Side-chain changes in an antibody Fv modelled against a Photobacterium coiled coil protein

The target is a coiled coil domain-containing protein from Photobacterium: MREYEMDRKAFVEKLSAQMKEINAEIDKLEAKAQHSSAELKEKYRDEIQQLKTRKAEADKKLEEVKHASEAAWGELRQGAEEAFDSMKKAFRAARDKYK

The starting Fv has a heavy chain (HC) and a light chain (LC), each numbered sequentially: VH: QVQLVQSGAEVKKPGASVKVSCKAFGYTFTDHEMHWVRQAPGQGLEWVGWIDPESGETNYAQKFQGRVTMTRDTSISTAYMELSRLRSDDTAVYYCARQLNSSDGLDIWGQGTMVTVSS VL: DIQMTQSPSSVSASVGDRVTIACRASESLPFGVNWYQQRPGKAPQLLIYASDFLQSGVPSRFSGSGSGTDFTLTINSLQPEDFATYYCQQYSSYPWTFGGGTKLEIK

All structures here are computed, and every change in binding is a prediction rather than a measurement.

1. HC N101Y in CDR-H3 and LC Y94F in CDR-L3 together reduce predicted binding. In the starting design, which stays on as the parent, HC N101 only grazes target D85, while LC Y94 lies against target R92 and has a backbone hydrogen bond with K99. The variant adds a ring at one site and removes a hydroxyl at the other. It cannot be placed reliably on the target, so the contacts do not show which change is responsible.

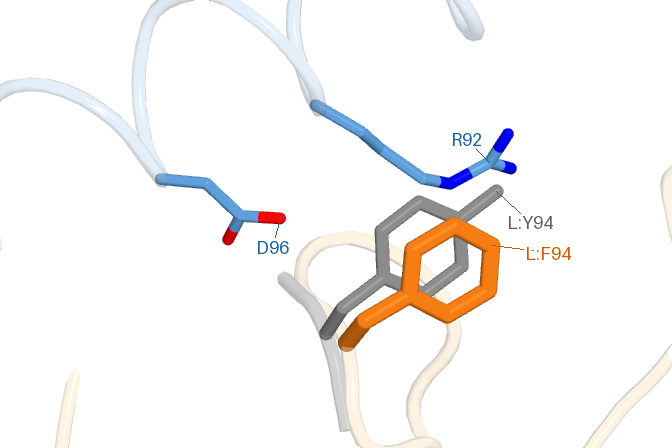
LC Y94F near target R92 and D96, with the old side chain in gray, the new one in orange and target residues in blue. These views use one predicted model apiece and draw its polar contacts as dashes; the text goes by what most predictions agree on, which may be fewer bonds.

2. With LC F31Y in CDR-L1, predicted affinity decreases sharply. The parent's phenylalanine sits against target I22, K88 and F91, whereas the variant has no dependable pose. Since the only difference is a hydroxyl, the likely explanation is that this largely nonpolar patch lacks either the room or a hydrogen-bonding partner for it. Phenylalanine is retained.

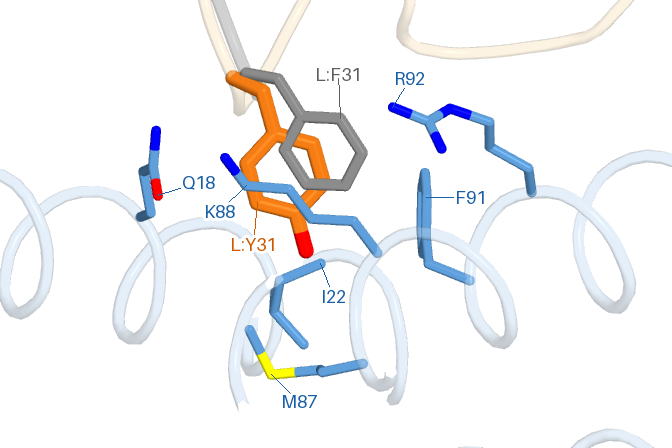
LC F31Y, overlaid on the parent's pose, among target I22, M87, K88 and F91.

3. Combining HC E33D in CDR-H1, LC S56N in CDR-L2 and LC S92G in CDR-L3 gives a design that is far less likely to bind, by the model. In the parent, HC E33 forms a salt bridge with target K89, LC S56 brushes target Y4, and LC S92 lightly meets target F91, R92 and R95. The shorter aspartate may fail to reach the lysine, and glycine may loosen its loop, but without a trustworthy pose neither idea can be checked. None of the changes is kept.

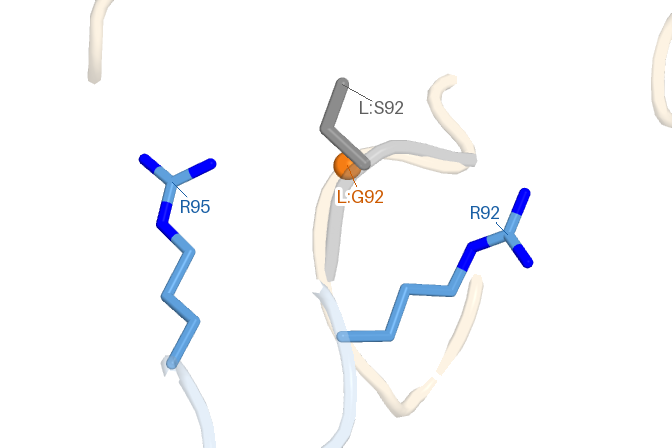
LC S92G, overlaid on the parent's pose, beside target R92 and R95.

4. The variant carrying HC N101Q in CDR-H3 and LC D52K in CDR-L2 outperforms the parent in silico. LC D52 has no stable partner, but the lysine replacing it forms a salt bridge with target E13. At HC 101, a faint contact with target D85 gives way to equally faint ones with Q78 and E81. The pose shifts, and HC D104 loses its salt bridge with target R92. Exchanging an acid for a base near a target glutamate is the most plausible source of the gain, although the changes are not tested separately. Both pass into the new parent.

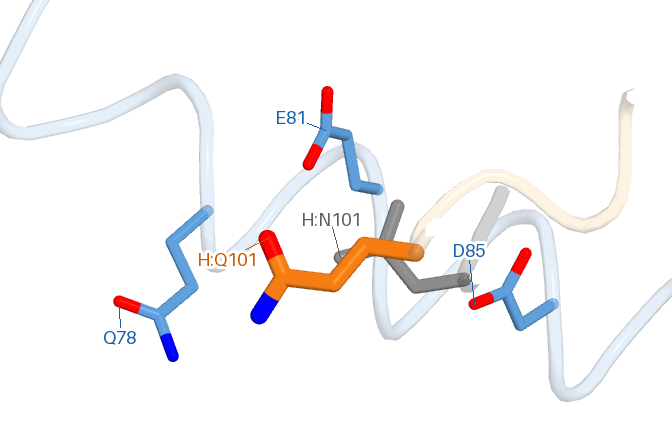
HC N101Q with target Q78, E81 and D85.

5. HC S102A in CDR-H3, LC E27S in CDR-L1 and LC S92R in CDR-L3 are together expected to reduce affinity greatly. In the parent, HC S102 has a backbone hydrogen bond with target K88, and LC E27 pairs with target R95. Serine cannot make that salt bridge, and an arginine at LC 92 would add positive charge beside target R92 and R95. Both light-chain changes therefore seem poorly matched to this basic stretch of helix, though the variant's placement is uncertain. The parent stands.

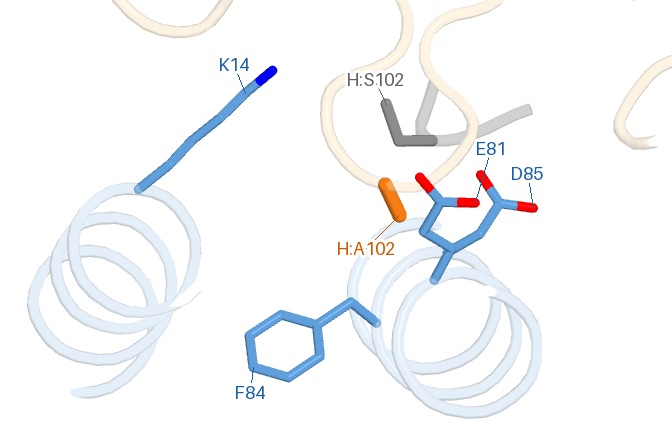
HC S102A with target K14, E81, F84 and D85.

6. This round makes LC K52E and LC S56R in CDR-L2, along with LC S92Q, and predicted binding is strongly reduced. Reversing the charge at LC 52 would turn the salt bridge with target E13 into a repulsion. LC S56, which now rests on target Y4, and LC S92 both become much longer residues that may crowd the interface. No reliable complex emerges to distinguish these effects, and the changes are dropped.

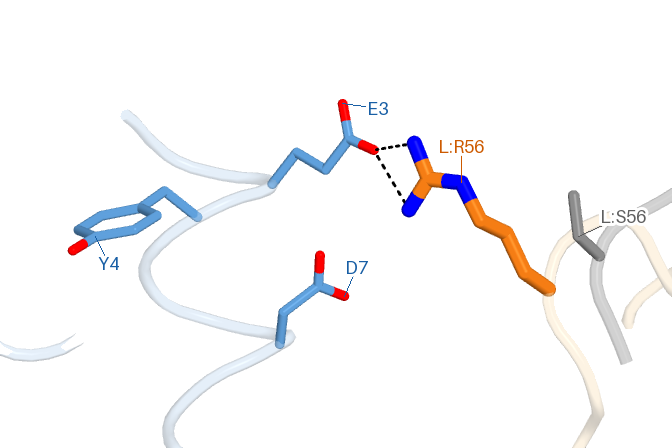
LC S56R with target E3, Y4 and D7.

7. LC F31L, LC A50E and LC S92Q, one in each light-chain CDR, give a variant that underperforms in silico by a wide margin. The parent's LC F31 contacts target I22, K88, F91 and R92, and LC A50 lies against target K14. Leucine is hydrophobic but lacks the broad face of a ring, while glutamate, despite a charge that complements lysine, may be too large for the alanine's place. The glutamine could also contribute, as the variant has no settled pose to rule it out. The parent is kept.

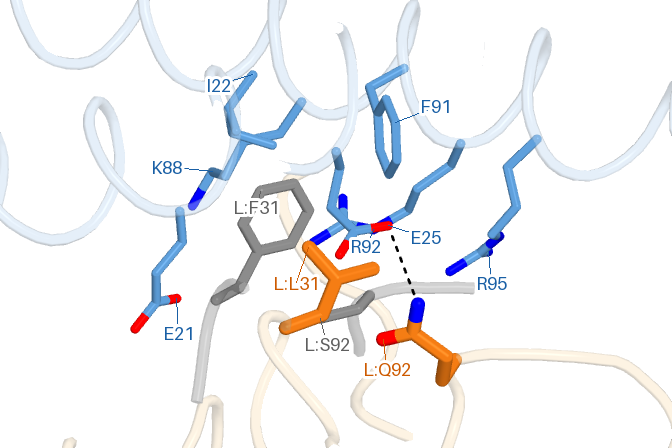
LC F31L and LC S92Q among target I22, K88, F91, R92 and R95.

8. When HC S102G, LC K52Q and LC S93R are made together, predicted affinity decreases steeply. Neutral glutamine cannot preserve the salt bridge from LC K52 to target E13. In CDR-L3, LC S93 hydrogen-bonds to target R95, so an arginine there would face a like charge, and glycine may make CDR-H3 more mobile. These are inferences from the parent, since the variant cannot be positioned with confidence, and nothing is carried forward.

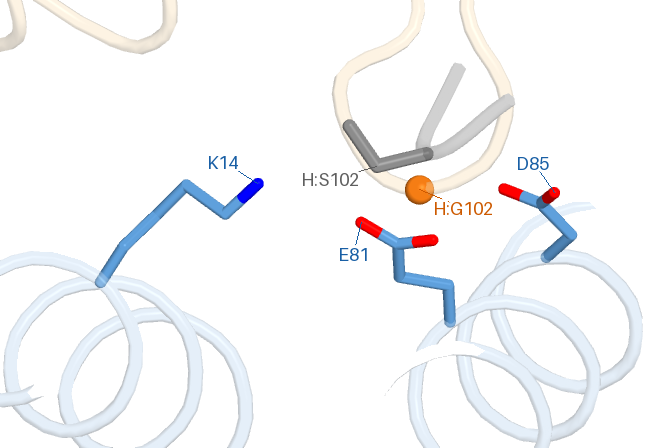
HC S102G with target K14, E81 and D85.

9. LC F31R alone leaves the Fv much less likely to bind, by the model. The ring that lies against target I22 and F91 is replaced by a flexible, positively charged side chain, which would also neighbour target K88 and R92. Lost nonpolar packing and charge repulsion could each explain why no convincing pose is found. The parent keeps its phenylalanine.

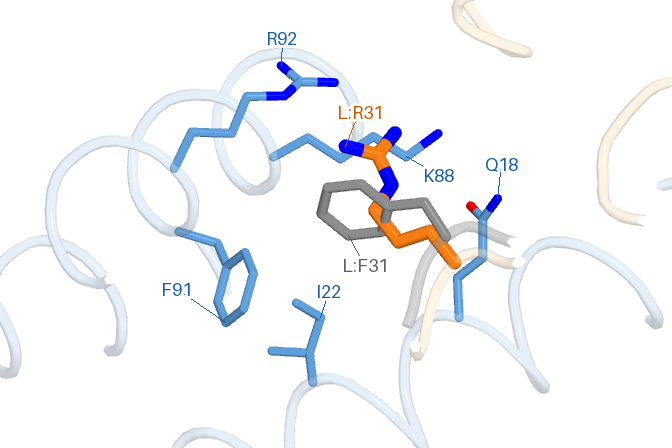
LC F31R, overlaid on the parent's pose, among target I22, K88, F91 and R92.

10. LC E27D and LC P30R in CDR-L1, made with LC W96Q in CDR-L3, greatly reduce predicted binding. In the parent, LC E27 bridges to target R95, LC P30 nestles against target E21, E25 and F91, and LC W96 just reaches target R92. Arginine might appear to suit the two target glutamates, but proline offers a compact shape and a constrained backbone that may matter more. A shortened acid and the loss of a large ring are further possible costs. The variant's pose is unresolved, and it is set aside.

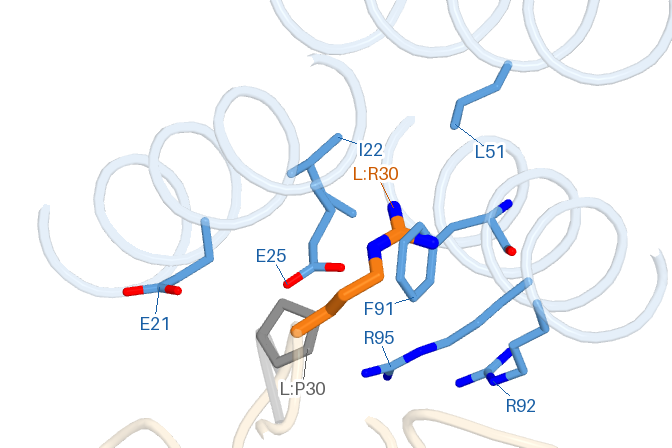
LC P30R, overlaid on the parent's pose, near target E21, E25, F91 and R95.

11. A design with HC S102F, LC K52T and LC S92D underperforms markedly in silico. Threonine gives up the charge that pairs with target E13, and phenylalanine adds bulk where the parent's serine has its backbone hydrogen bond with target K88. Aspartate could in principle suit target R92 and R95, but any such benefit is hidden in a variant with no credible pose. The parent remains that of round 4.

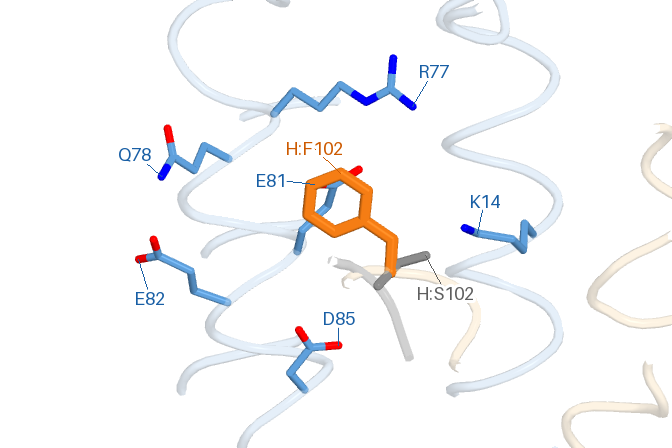
HC S102F, overlaid on the parent's pose, near target K14, R77, E81 and D85.

12. After HC D52E in CDR-H2, predicted binding is essentially unchanged. Neither acid makes a lasting contact with the target, which probably explains why the extra methylene matters so little. Elsewhere LC S56 comes away from target Y4 at no evident cost, suggesting that this contact is peripheral. The change is not adopted.

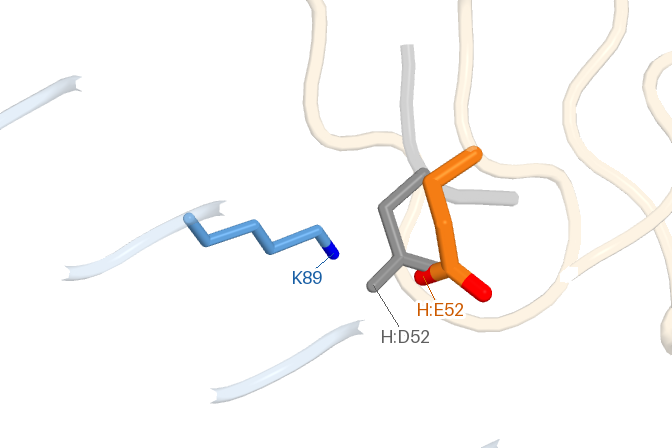
HC D52E with target K89.

13. HC Q101S in CDR-H3 leaves predicted affinity about level with the parent's. Glutamine skims target Q78 and E81, and serine skims E81 and D85, so one marginal polar contact replaces another. LC S28 gains a hydrogen bond to target R95, while LC S56 loses its packing on target Y4. These differences appear either to be small or to cancel, and glutamine stays.

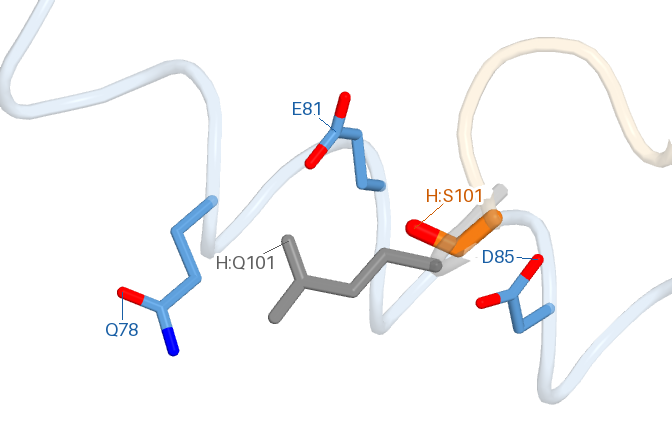
HC Q101S with target Q78, E81 and D85.

14. LC Y91D in CDR-L3 is expected to enhance affinity. Both residues have a backbone hydrogen bond with target R92, so the contacts alone do not explain the gain. One reasonable inference is that a negative charge is favorable near target K88, R92 and R95 even without a direct salt bridge. This variant becomes the parent.

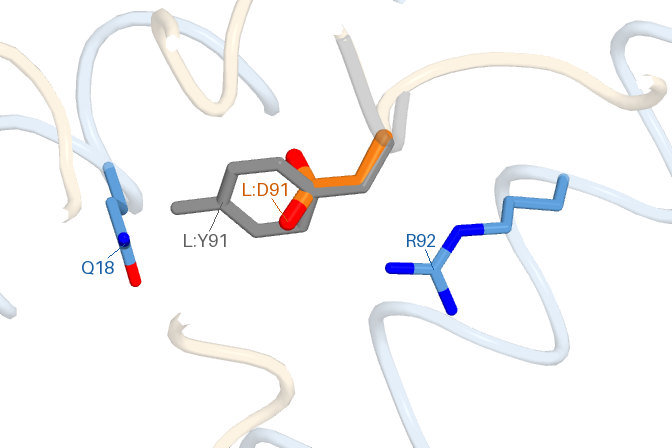
LC Y91D with target Q18 and R92.

15. Pairing LC F31I with the framework change LC Y49A makes the design less likely to bind, by the model. Isoleucine still meets target K88, F91 and R92 but no longer reaches I22, and alanine forfeits the tyrosine's packing against target M6 and K14. A new hydrogen bond from HC S103 to target R92 evidently does not compensate. Either loss of packing could account for the result, and both aromatic residues are retained.

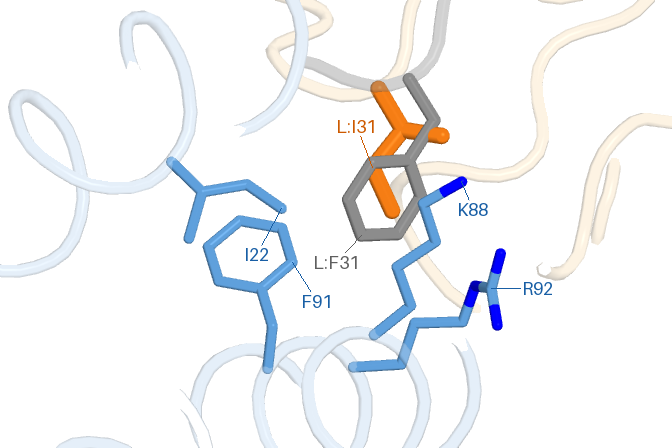
LC F31I among target I22, K88, F91 and R92.

16. With HC H32Y in CDR-H1 and HC Q101E and HC S102F in CDR-H3, predicted affinity decreases. The Fv adopts a different pose, in which HC 32 still has no steady partner. HC 101 leaves the fringe of target E81 and D85 to hydrogen-bond with Q18 and, through a backbone contact, E21. HC 102 trades its backbone hydrogen bonds with target D85 and K88 for one with E21, and its new ring lies against Q18, E21, I22, K88 and F91. This is much the same patch that LC F31 occupies in the parent, so the new ring may displace a better arrangement. The changes are discarded.

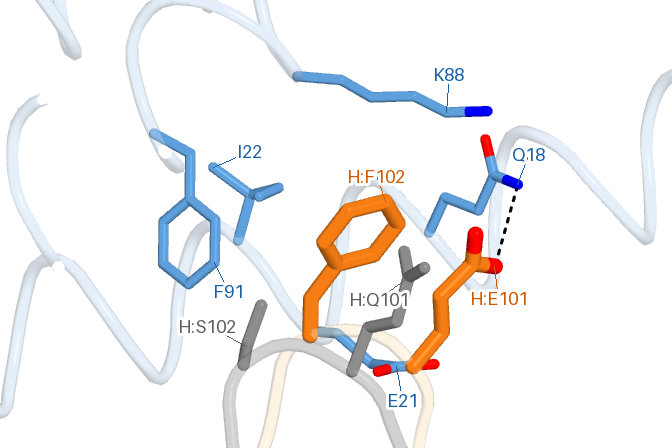
HC S102F and HC Q101E, with the parent overlaid on the new pose, among target Q18, E21, I22, K88 and F91.

17. HC Q99Y and HC S102R in CDR-H3 are combined with LC Y94L in CDR-L3, and predicted binding is improved. HC Y99 lightly touches target D85, where the glutamine has no steady contact. In place of the serine's backbone hydrogen bonds with target D85 and K88, HC R102 has one with K14, forms a salt bridge with E3 and lies against R77 despite their like charges. LC L94 keeps the packing on target R92 but loses the backbone bond with K99. Elsewhere, LC D91 gains a salt bridge with target R92, LC S28 gains a hydrogen bond to target R95, and HC D104 ceases to pack against target K14. The added charge pairs plausibly drive the gain, but no single change can be credited. All three are kept.

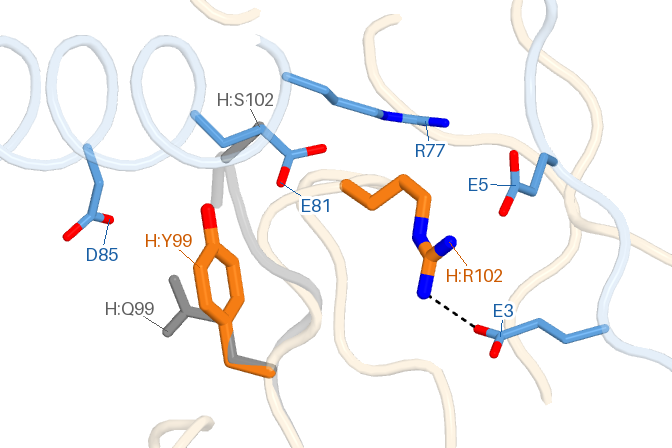
HC S102R and HC Q99Y, with the parent overlaid on the new pose, near target E3, R77, E81 and D85.

The design from round 17 is the best overall and far outperforms the starting Fv in silico. It carries HC Q99Y, N101Q and S102R together with LC D52K, Y91D and Y94L.

Its sequence is: VH: QVQLVQSGAEVKKPGASVKVSCKAFGYTFTDHEMHWVRQAPGQGLEWVGWIDPESGETNYAQKFQGRVTMTRDTSISTAYMELSRLRSDDTAVYYCARYLQRSDGLDIWGQGTMVTVSS VL: DIQMTQSPSSVSASVGDRVTIACRASESLPFGVNWYQQRPGKAPQLLIYASKFLQSGVPSRFSGSGSGTDFTLTINSLQPEDFATYYCQQDSSLPWTFGGGTKLEIK

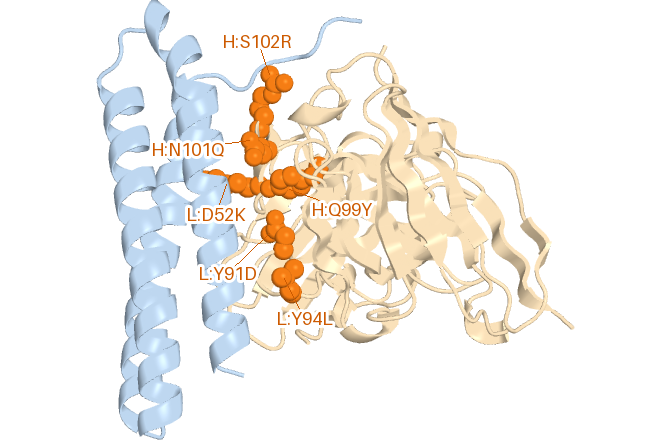
The final complex, with the target in pale blue, the binder in pale orange and side chains that differ from the start as orange spheres.

The predictions favor a binder whose packing comes mainly from the light chain. The clearest preference is for phenylalanine at LC 31, against target I22, K88, F91 and R92, with a compact proline beside it at LC 30. A second patch, around target M6 and K14, is covered by the aromatic LC Y49 and LC F53, with the small LC A50 also against K14. Leucine at LC 94 maintains the packing on target R92. Apart from LC 31, these assignments rest on modelled contacts or combined changes.

Around this packing, the predictions favor complementary charge. The target's basic stretch is met by acids, with HC D104 at K88, HC E33 at K89 and LC D91 at R92, while the small hydroxyl side chains of LC S28 and LC S93 hydrogen-bond to R95. The acids near the target's N terminus are met by bases, with LC K52 at E13 and HC R102 at E3. There is some latitude at HC 52, which accepts either acid, and at HC 101, where glutamine and serine perform alike in the parent tested.

The model most clearly disfavors tyrosine or arginine at LC 31. On the weaker evidence of combined changes, it also disfavors aliphatic replacements there, removing the ring at LC 49 or the positive charge at LC 52, replacing the serine at LC 92, bringing arginine up to target R95, and placing phenylalanine at HC 102, where added contacts can come with a different pose and lower predicted affinity.